# Shaping a minibinder around a tryptophan

A lone tryptophan, set in a loop with charged residues nearby, marks the binding site on this target, a helix-hairpin-helix DNA-binding motif class 1 domain-containing protein from Gammaproteobacteria. Its partner here is an 87-residue minibinder. All structures and binding outcomes are computed, and none has been measured.

Target sequence: MARKTYTDAKGRIRHVRNDEVAAIVKQLGDYLIIGGYPEEHAKRYAQIAHTISRWPESIDALDKQDALNSLPGVGGTITSYLQEIVRTGTTAKFKDNQYGKPPPRSVLELTQIDRLGPKTAKMLYQEYGISSLKKLKTALKQGKLDTAKGIGKKMRQTILDYDG

Starting binder: SEFSDLSDEGIEELRREFRAEVDEYLEEYERTGDSDALEAFLEKYLSFAFLDDEEFESMSDDLKDLYIDMSAELRKVLAYVERRKAQ

Backbone model:
């Protein structure tokens, strides 16, 4: 089935499907960081997500041509995750973590908050047991984050205002 | 790539130079049947697939788009050569 396209401000054809897959790839990178993977994984996945969203061919066409590994930065391991994401909308890697117990997927609610990145979300999860937006707001209101690094006055207000 | 930020004009000049270079190698291959020079050109530029994450992140959006467009074109050229060699 054909997927929607749009034209960006410079006249390049973009694929809505590529944006959808790119968002999941970005989430996977963030998820892995929160679960204890090295921080360079976030940069690598962010680069790959950016590339997918701006790629001139649809990601589905690349998959059908067995060409996902031609995307810059995509090696054999990431190819397998990307194949799963393209074909099913997720990957078993959201349930697997070689650096510890895999976090619940709800940790990704944290990184939806503006300027709250995977590094801060990792700290909140690993050090304070905060695994969801609800738990984050509760902990903040209870004063449990008063000395938490990276959670200043502006960030606290951003969290309280977020309606996710 | 270690490209510094370029003006819009500089980025378009690089795009034109890349297009001309690809066309020249393809014309030579089609004329002679010898893919050695084209394959060397492809190998040189496909190493950009291993661009440092910090280097990529520091690039402007327009430069990132040039890099992405070049990578996509090189993939098409490589597939073309591989199809011809398998015949």
């Amino acid at each position: 089935m054909a997927r929607k396209t749009y034209t960006d401000a410079k006249g390049r054809i973009r694929h809505v499907r590529n944006d959808e897959v790119a968002a999941i790839v970005k989430q996977l990178g963030d998820y892995l960081i929160i679960g204890g993977y090295p921080e360079e994984h976030a940069k690598r996945y962010a680069q790959i997500a950016h590339t997918i969203s701006r790629w001139p061919e649809s990601i589905d066409a690349l998959d059908k041509q067995d060409a996902l590994n031609s995307l810059p930065g995509v090696g054999g391991t990431i190819t397998s995750y990307l194949q799963e994401i393209v074909r099913t909308g997720t990957t078993a890697k959201f349930k697997d973590n070689q650096y510890g117990k895999p976090p619940p997927r709800s940790v990704l609610e944290l990184t939806q908050i503006d300027r709250l990145g995977p590094k801060t979300a990792k700290m909140l999860y690993q050090e304070y047991g905060i695994s969801s937006l609800k738990k984050l707001k509760t902990a903040l209101k209870q004063g449990k984050l008063d000395t938490a690094k990276g959670i200043g006055k502006k960030m606290r207000q951003t969290i309280l205002d977020y309606d996710g | 790539s270690e490209f510094s930020d370029l003006s819009d004009e500089g980025i378009e000049e690089l795009r034109r130079e890349f297009r001309a270079e690809v066309d020249e190698y393809l014309e030579e291959y089609e004329r002679t049947g010898d893919s050695d020079a084209l394959e060397a050109f492809l190998e040189k530029y496909l190493s950009f697939a291993f661009l440092d994450d910090e280097e990529f992140e520091s690039m402007s959006d327009d430069l990132k788009d040039l890099y992405i467009d070049m990578s996509a074109e090189l993939r098409k050229v490589l597939a073309y050569v591989e199809r011809r060699k398998a015949q």

The binder's third helix lies across that tryptophan, the target's W55. Acidic residues early in the helix meet the target's K10, R12, R14 and R54, while the binder's R75 pairs with the target's E57. The preceding binder loop touches the target between K43 and H50. Each step makes substitutions in the running best, initially the starting design.

## K64E+I68T

What does K64E+I68T do to binding? Predicted binding becomes much weaker.

In helix 3, the binder's K64 rests against the target's H50, and I68 fits among its T51, R54 and W55. The variant cannot be placed with confidence. Threonine may be too small and polar for that niche, though the charge reversal at 64 could also matter.

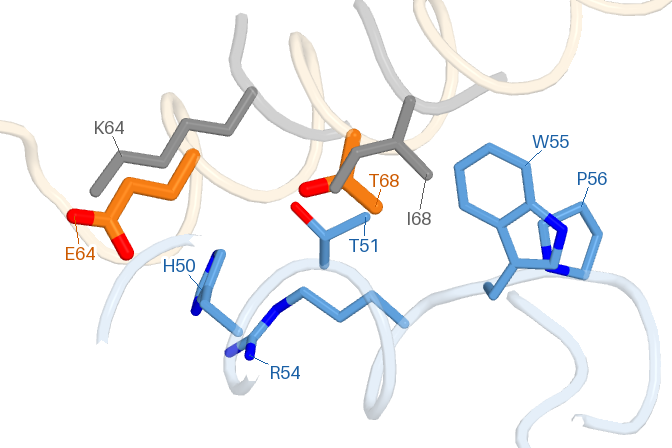
K64E+I68T near the target's H50, T51, R54 and W55, with old side chains gray, new ones orange and target residues blue. These views use one predicted model apiece and draw its polar contacts as dashes; the description keeps to bonds found in a majority of the models.

## E57A+Y67N

Is E57A+Y67N harmful or helpful? Very harmful, the prediction suggests.

The binder's own E57, in the loop, has no stable target contact, whereas Y67 in helix 3 leans on the target's P72. No reliable complex emerges. Aromatic rings pack well against proline, so losing the tyrosine is a plausible cause.

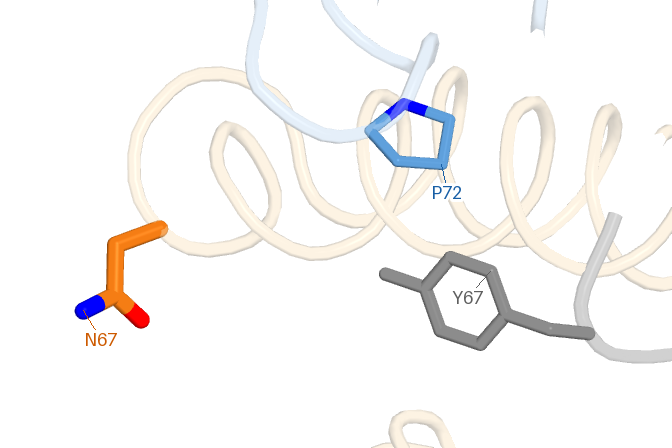
Y67N beside the target's P72, with the variant overlaid on the earlier pose.

## E57S+I68V

How should E57S+I68V rank against the running best? Far below it in predicted binding.

Valine keeps binder position 68 hydrophobic but offers less surface to the target's T51, R54 and W55, and the binder's placement becomes uncertain. The fit may need isoleucine's full length, although the accompanying loop substitution prevents a clean conclusion.

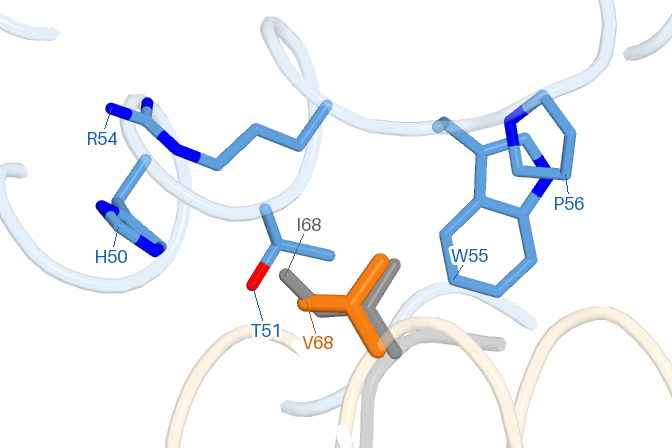
I68V among the target's T51, R54 and W55.

## Y67R+K76S

What consequence does Y67R+K76S have? Binding is predicted to weaken.

In helix 3, Y67 touches the target's P72 and K76 lies against the target's E57. Neither replacement keeps a steady contact. Losing either the ring beside proline or the positive charge near glutamate could explain the decline.

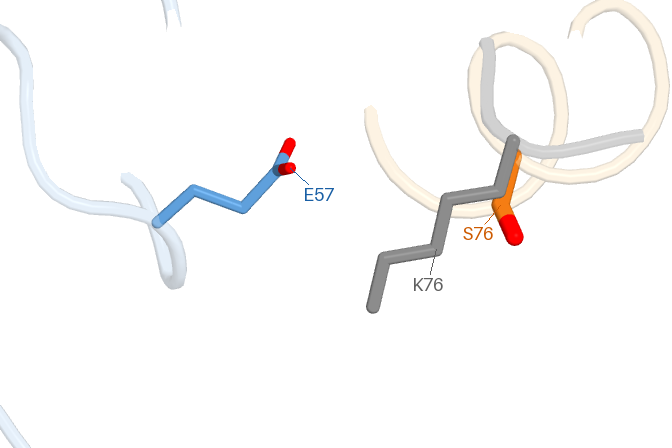
K76S beside the target's E57.

## A72V+R75T

Does A72V+R75T hurt or help? It hurts modelled binding badly.

The binder's A72 tucks against the target's W55 and P56. Further along helix 3, R75 forms a salt bridge with the target's E57, hydrogen-bonds to its Q65 and touches its S70. The variant has no dependable pose. Valine may crowd a tight space, and threonine probably cannot reach arginine's partners.

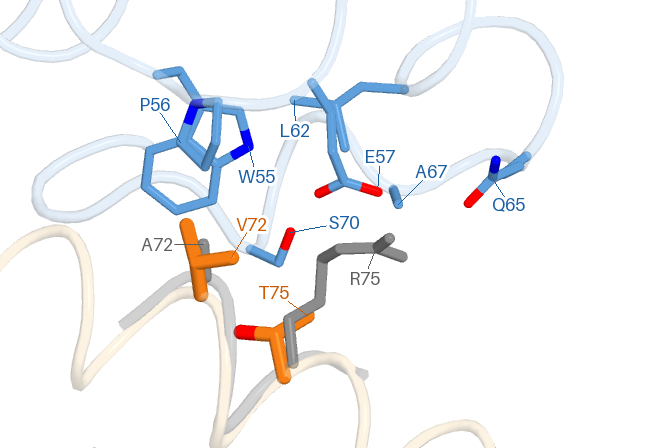
A72V+R75T overlaid on the earlier pose, near the target's W55, P56, E57, Q65 and S70.

## D53Q+A72I

Where does D53Q+A72I rank? Its computed binding falls far below the running best.

The binder's loop residue D53 lies against the target's K43 and R44, and glutamine removes its complementary charge. Isoleucine adds bulk where A72 meets the target's W55 and P56. Without a trustworthy complex, crowding is again only an inference.

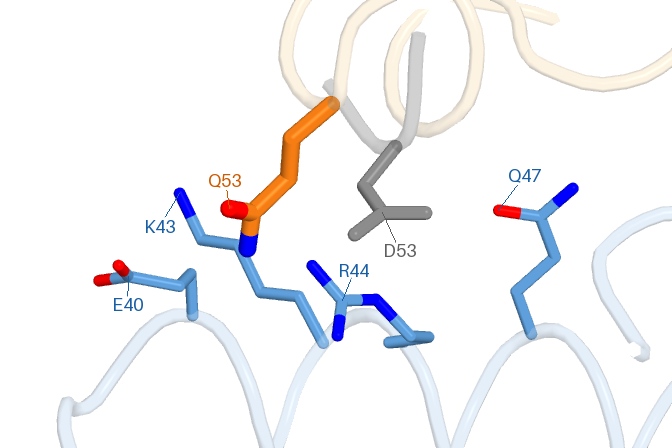
D53Q overlaid on the earlier pose, near the target's K43 and R44.

## L51I+E54W+I68Q

How does L51I+E54W+I68Q affect binding? It is expected to become much weaker.

In the binder's loop, L51 grazes the target's Q47 and E54 pairs with its K43. The variant, whose placement is unresolved, removes that acid and puts a polar amide at 68, which previously packed against the target's W55. Either could be costly.

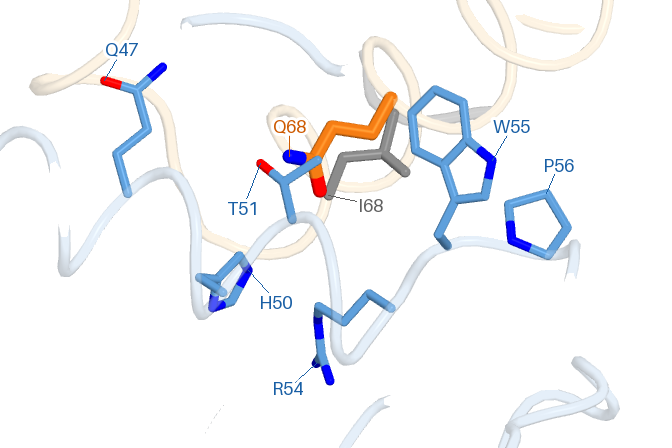
I68Q overlaid on the earlier pose, near the target's T51, R54 and W55.

## D53L+F56L+R75M

Is D53L+F56L+R75M harmful or helpful? Harmful, according to the prediction.

The binder gives up an acid near the target's K43 and R44, a loop aromatic against its Q47 and H50, and the charge that pairs with its E57. No convincing pose results, suggesting that aliphatic side chains cannot cover all these roles.

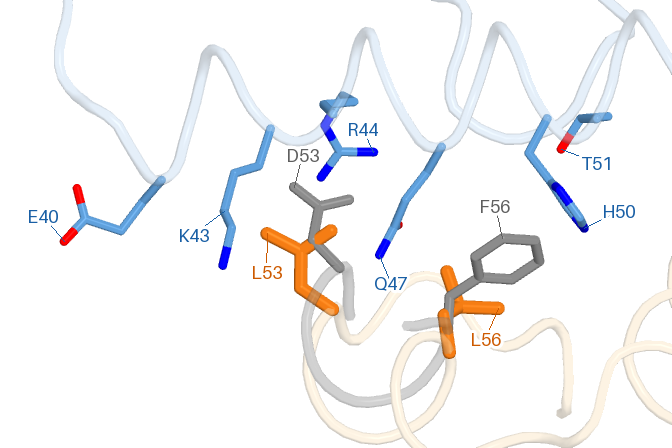
D53L+F56L near the target's K43, R44, Q47 and H50.

## D53N+R75K

How does D53N+R75K compare with the running best? It ranks far lower in predicted binding.

Both substitutions look conservative, yet the binder no longer docks reliably. Lysine keeps the charge at 75 but lacks the branched guanidinium that may let arginine engage the target's E57 and Q65 together. The share due to D53N is unknown.

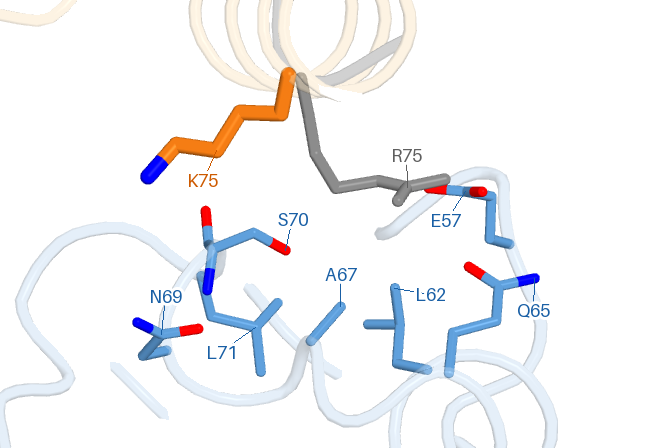
R75K near the target's E57, Q65 and S70.

## Y29F+S71A

What does Y29F+S71A do to binding? Predicted binding becomes stronger, and both substitutions carry forward.

In helix 3, S71 touches the target's W55, while A71 touches both W55 and P72. Removing a hydroxyl plausibly suits these nonpolar rings. Binder position 29, in helix 1, has no steady target contact before or after, though an indirect effect remains possible.

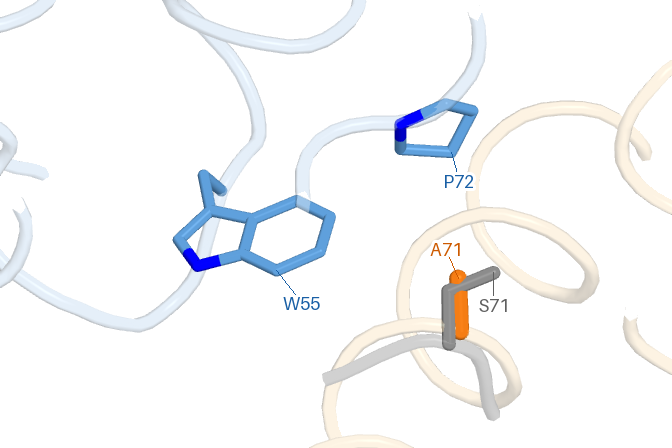
S71A beside the target's W55 and P72.

## A71F+L74K

Does A71F+L74K hurt or help? It helps modelled binding, and the variant becomes the running best.

The binder's F71 keeps alanine's partners, the target's W55 and P72, and probably covers them more fully. Nearby in helix 3, neither L74 nor K74 holds a target contact. Elsewhere, the binder's D65 gains packing against the target's R54 and loses its salt bridge to R14. The new ring is the likelier contributor, but it is not tested alone.

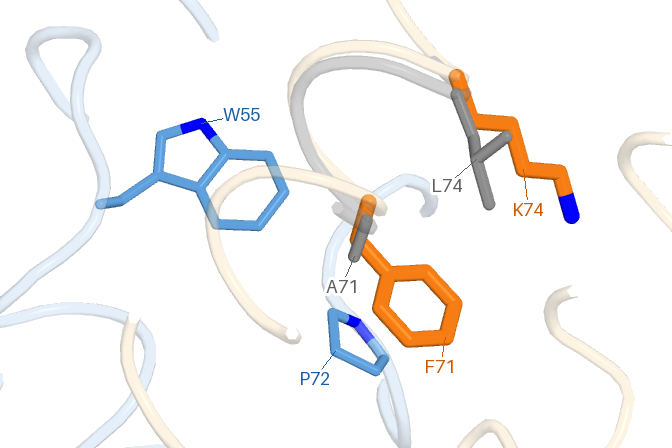
A71F+L74K with the target's W55 and P72.

## F50Y+D61T+D65H

Where does F50Y+D61T+D65H rank? Far below the running best in computed binding.

The binder's loop residue F50 and helix residue D61 only brush the target, at Q47 and K10 respectively. D65, however, forms salt bridges with the target's R12 and R54. The new arrangement is uncertain, but removing acids from this basic patch is a reasonable suspect.

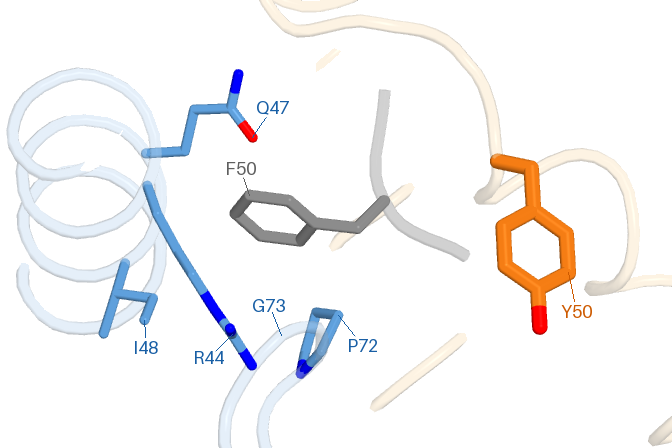
F50Y overlaid on the earlier pose, near the target's R44, Q47 and P72.

## K64Y+D65I+F71V

What consequence does K64Y+D65I+F71V have? Binding is predicted to weaken sharply.

The binder's Y64 keeps contact with the target's H50, reaches R54 and hydrogen-bonds to T51. I65 still touches the target's R12 and R54 but cannot form salt bridges, and V71 offers W55 and P72 a smaller surface. The binder's D61 and D62 pick up bridges to those arginines while D69 loses one. The gains apparently fail to cover the losses.

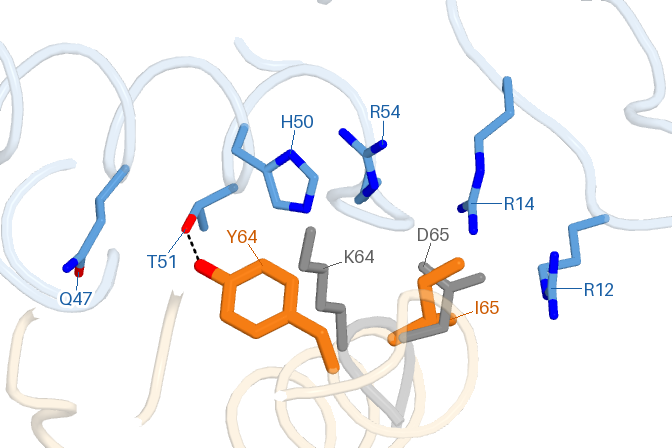
K64Y+D65I near the target's R12, H50, T51 and R54.

## D52Y+D53N+K64L

Is D52Y+D53N+K64L harmful or helpful? Helpful, the prediction suggests, and all three join the running best.

In the binder's loop, D52 scarcely reaches the target's Q47. Y52 nestles against the target's R44, Q47, I48 and P72, hydrogen-bonding to T51 and the P72 backbone. The binder's F48 and L51 also gain contacts. N53 lets go of the target's K43, and L64 trades the target's H50 for R54. Tyrosine's ring and hydroxyl offer the likeliest explanation, although no variant isolates them.

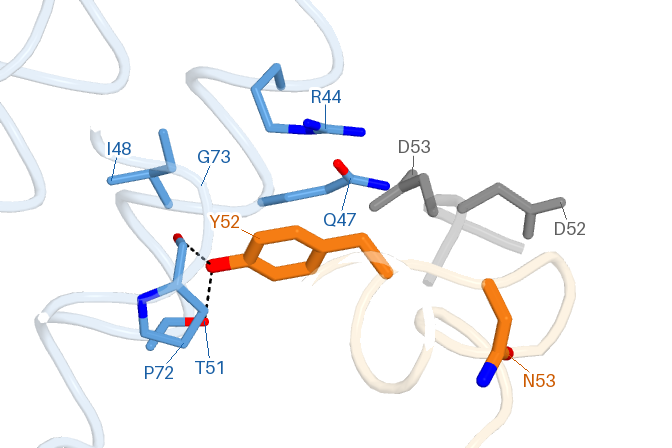
D52Y+D53N near the target's R44, Q47, I48, T51 and P72, with the old binder overlaid on the new pose.

## D61P+R75H+A79E

How should D61P+R75H+A79E rank? Far below the running best in predicted binding.

All three lie in helix 3. P61 loses aspartate's salt bridge to the target's R54 and only skims H50. H75 loses arginine's contacts with the target's E57, L62, Q65 and S70, while position 79 stays unengaged. The binder shifts, perhaps because charge pairs vanish at both ends of the contact.

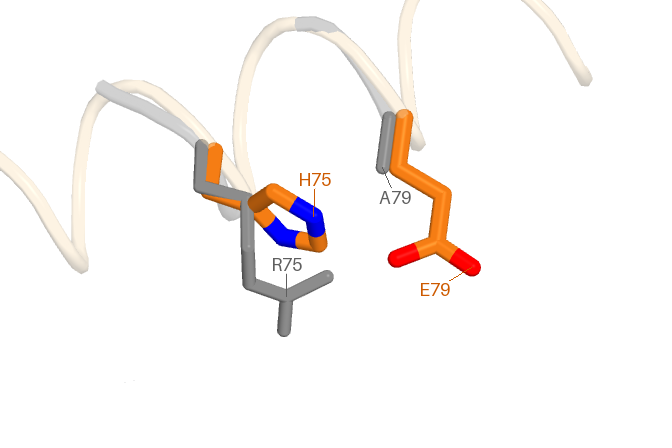
R75H+A79E with the old binder overlaid on the new pose and no target residue close enough to draw.

## M59L+R75H

How does M59L+R75H affect binding? It is expected to become weaker.

Here the binder's H75 touches the target's L62 and hydrogen-bonds to Q65 and S70, but the bridge to the target's E57 is gone. Hydrogen bonds may not replace that charge pair. Binder loop position 59 has no stable target contact either way, though F48 loses its packing.

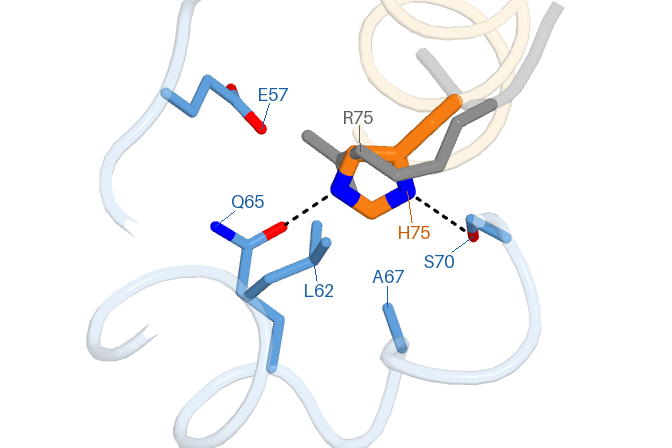
R75H among the target's E57, L62, Q65 and S70.

## E57I+R75H

Does E57I+R75H hurt or help? It hurts modelled binding greatly.

The binder's H75 again hydrogen-bonds to the target's Q65 and S70 without a salt bridge. The binder's own position 57 stays out of steady contact, and its L64 gains the target's H50. These contacts do not explain why the drop exceeds the previous one.

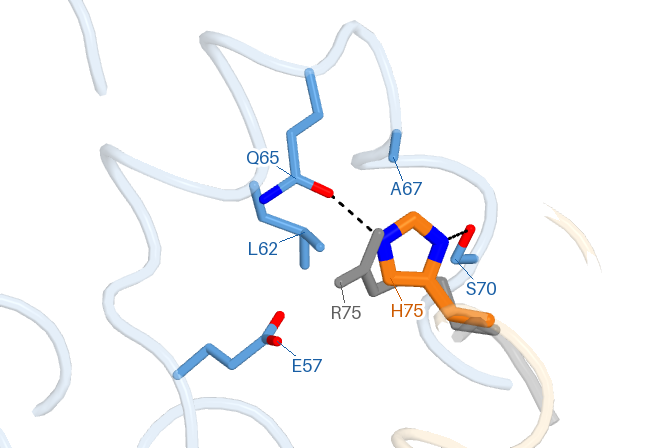
R75H near the target's E57, L62, Q65 and S70.

## S58A+R75H+A79E

Where does S58A+R75H+A79E rank? Far below the running best in computed binding.

The binder's H75 keeps the target's Q65 and S70 as partners, but both it and K76 are now out of touch with the target's E57. Binder loop position 58 remains unengaged, and E79 just grazes the target's Q65. Removing a positive charge and adding a negative one may suit this region poorly.

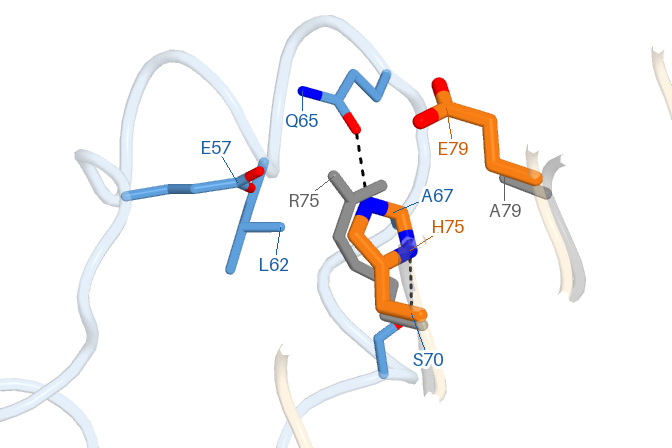
R75H+A79E near the target's E57, Q65 and S70.

## What this target wants

The best design carries Y29F+D52Y+D53N+K64L+S71F+L74K and is predicted to bind far better than the start, with a confidently modelled interface.

Final binder: SEFSDLSDEGIEELRREFRAEVDEYLEEFERTGDSDALEAFLEKYLSFAFLYNEEFESMSDDLLDLYIDMFAEKRKVLAYVERRKAQ

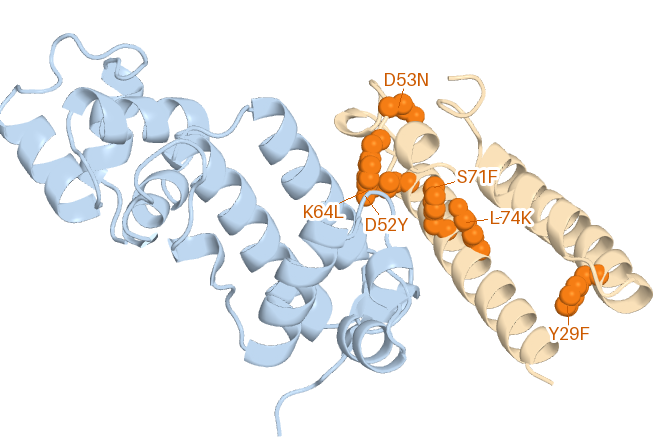
The final complex, with the target pale blue, the binder pale orange and side chains that differ from the start as orange spheres.

The predictions favor a hydrophobic center around the target's W55 and P72: isoleucine at binder position 68, phenylalanine at 71 and a small alanine at 72. In the binder's loop, they favor a tyrosine at 52 that both packs and hydrogen-bonds, supported by F48, L51 and F56.

Around that center, they favor matched charges. The binder's D61, D62, D65 and D69 face the target's K10, R12, R14 and R54, while arginine at 75 links the target's E57 and Q65, with K76 alongside.

They disfavor variants that replace the binder's R75 or Y67, remove the acid at 65, enlarge 72, or make 68 smaller or polar. Because every step combines substitutions, these preferences remain inferences, best supported where several different replacements point the same way.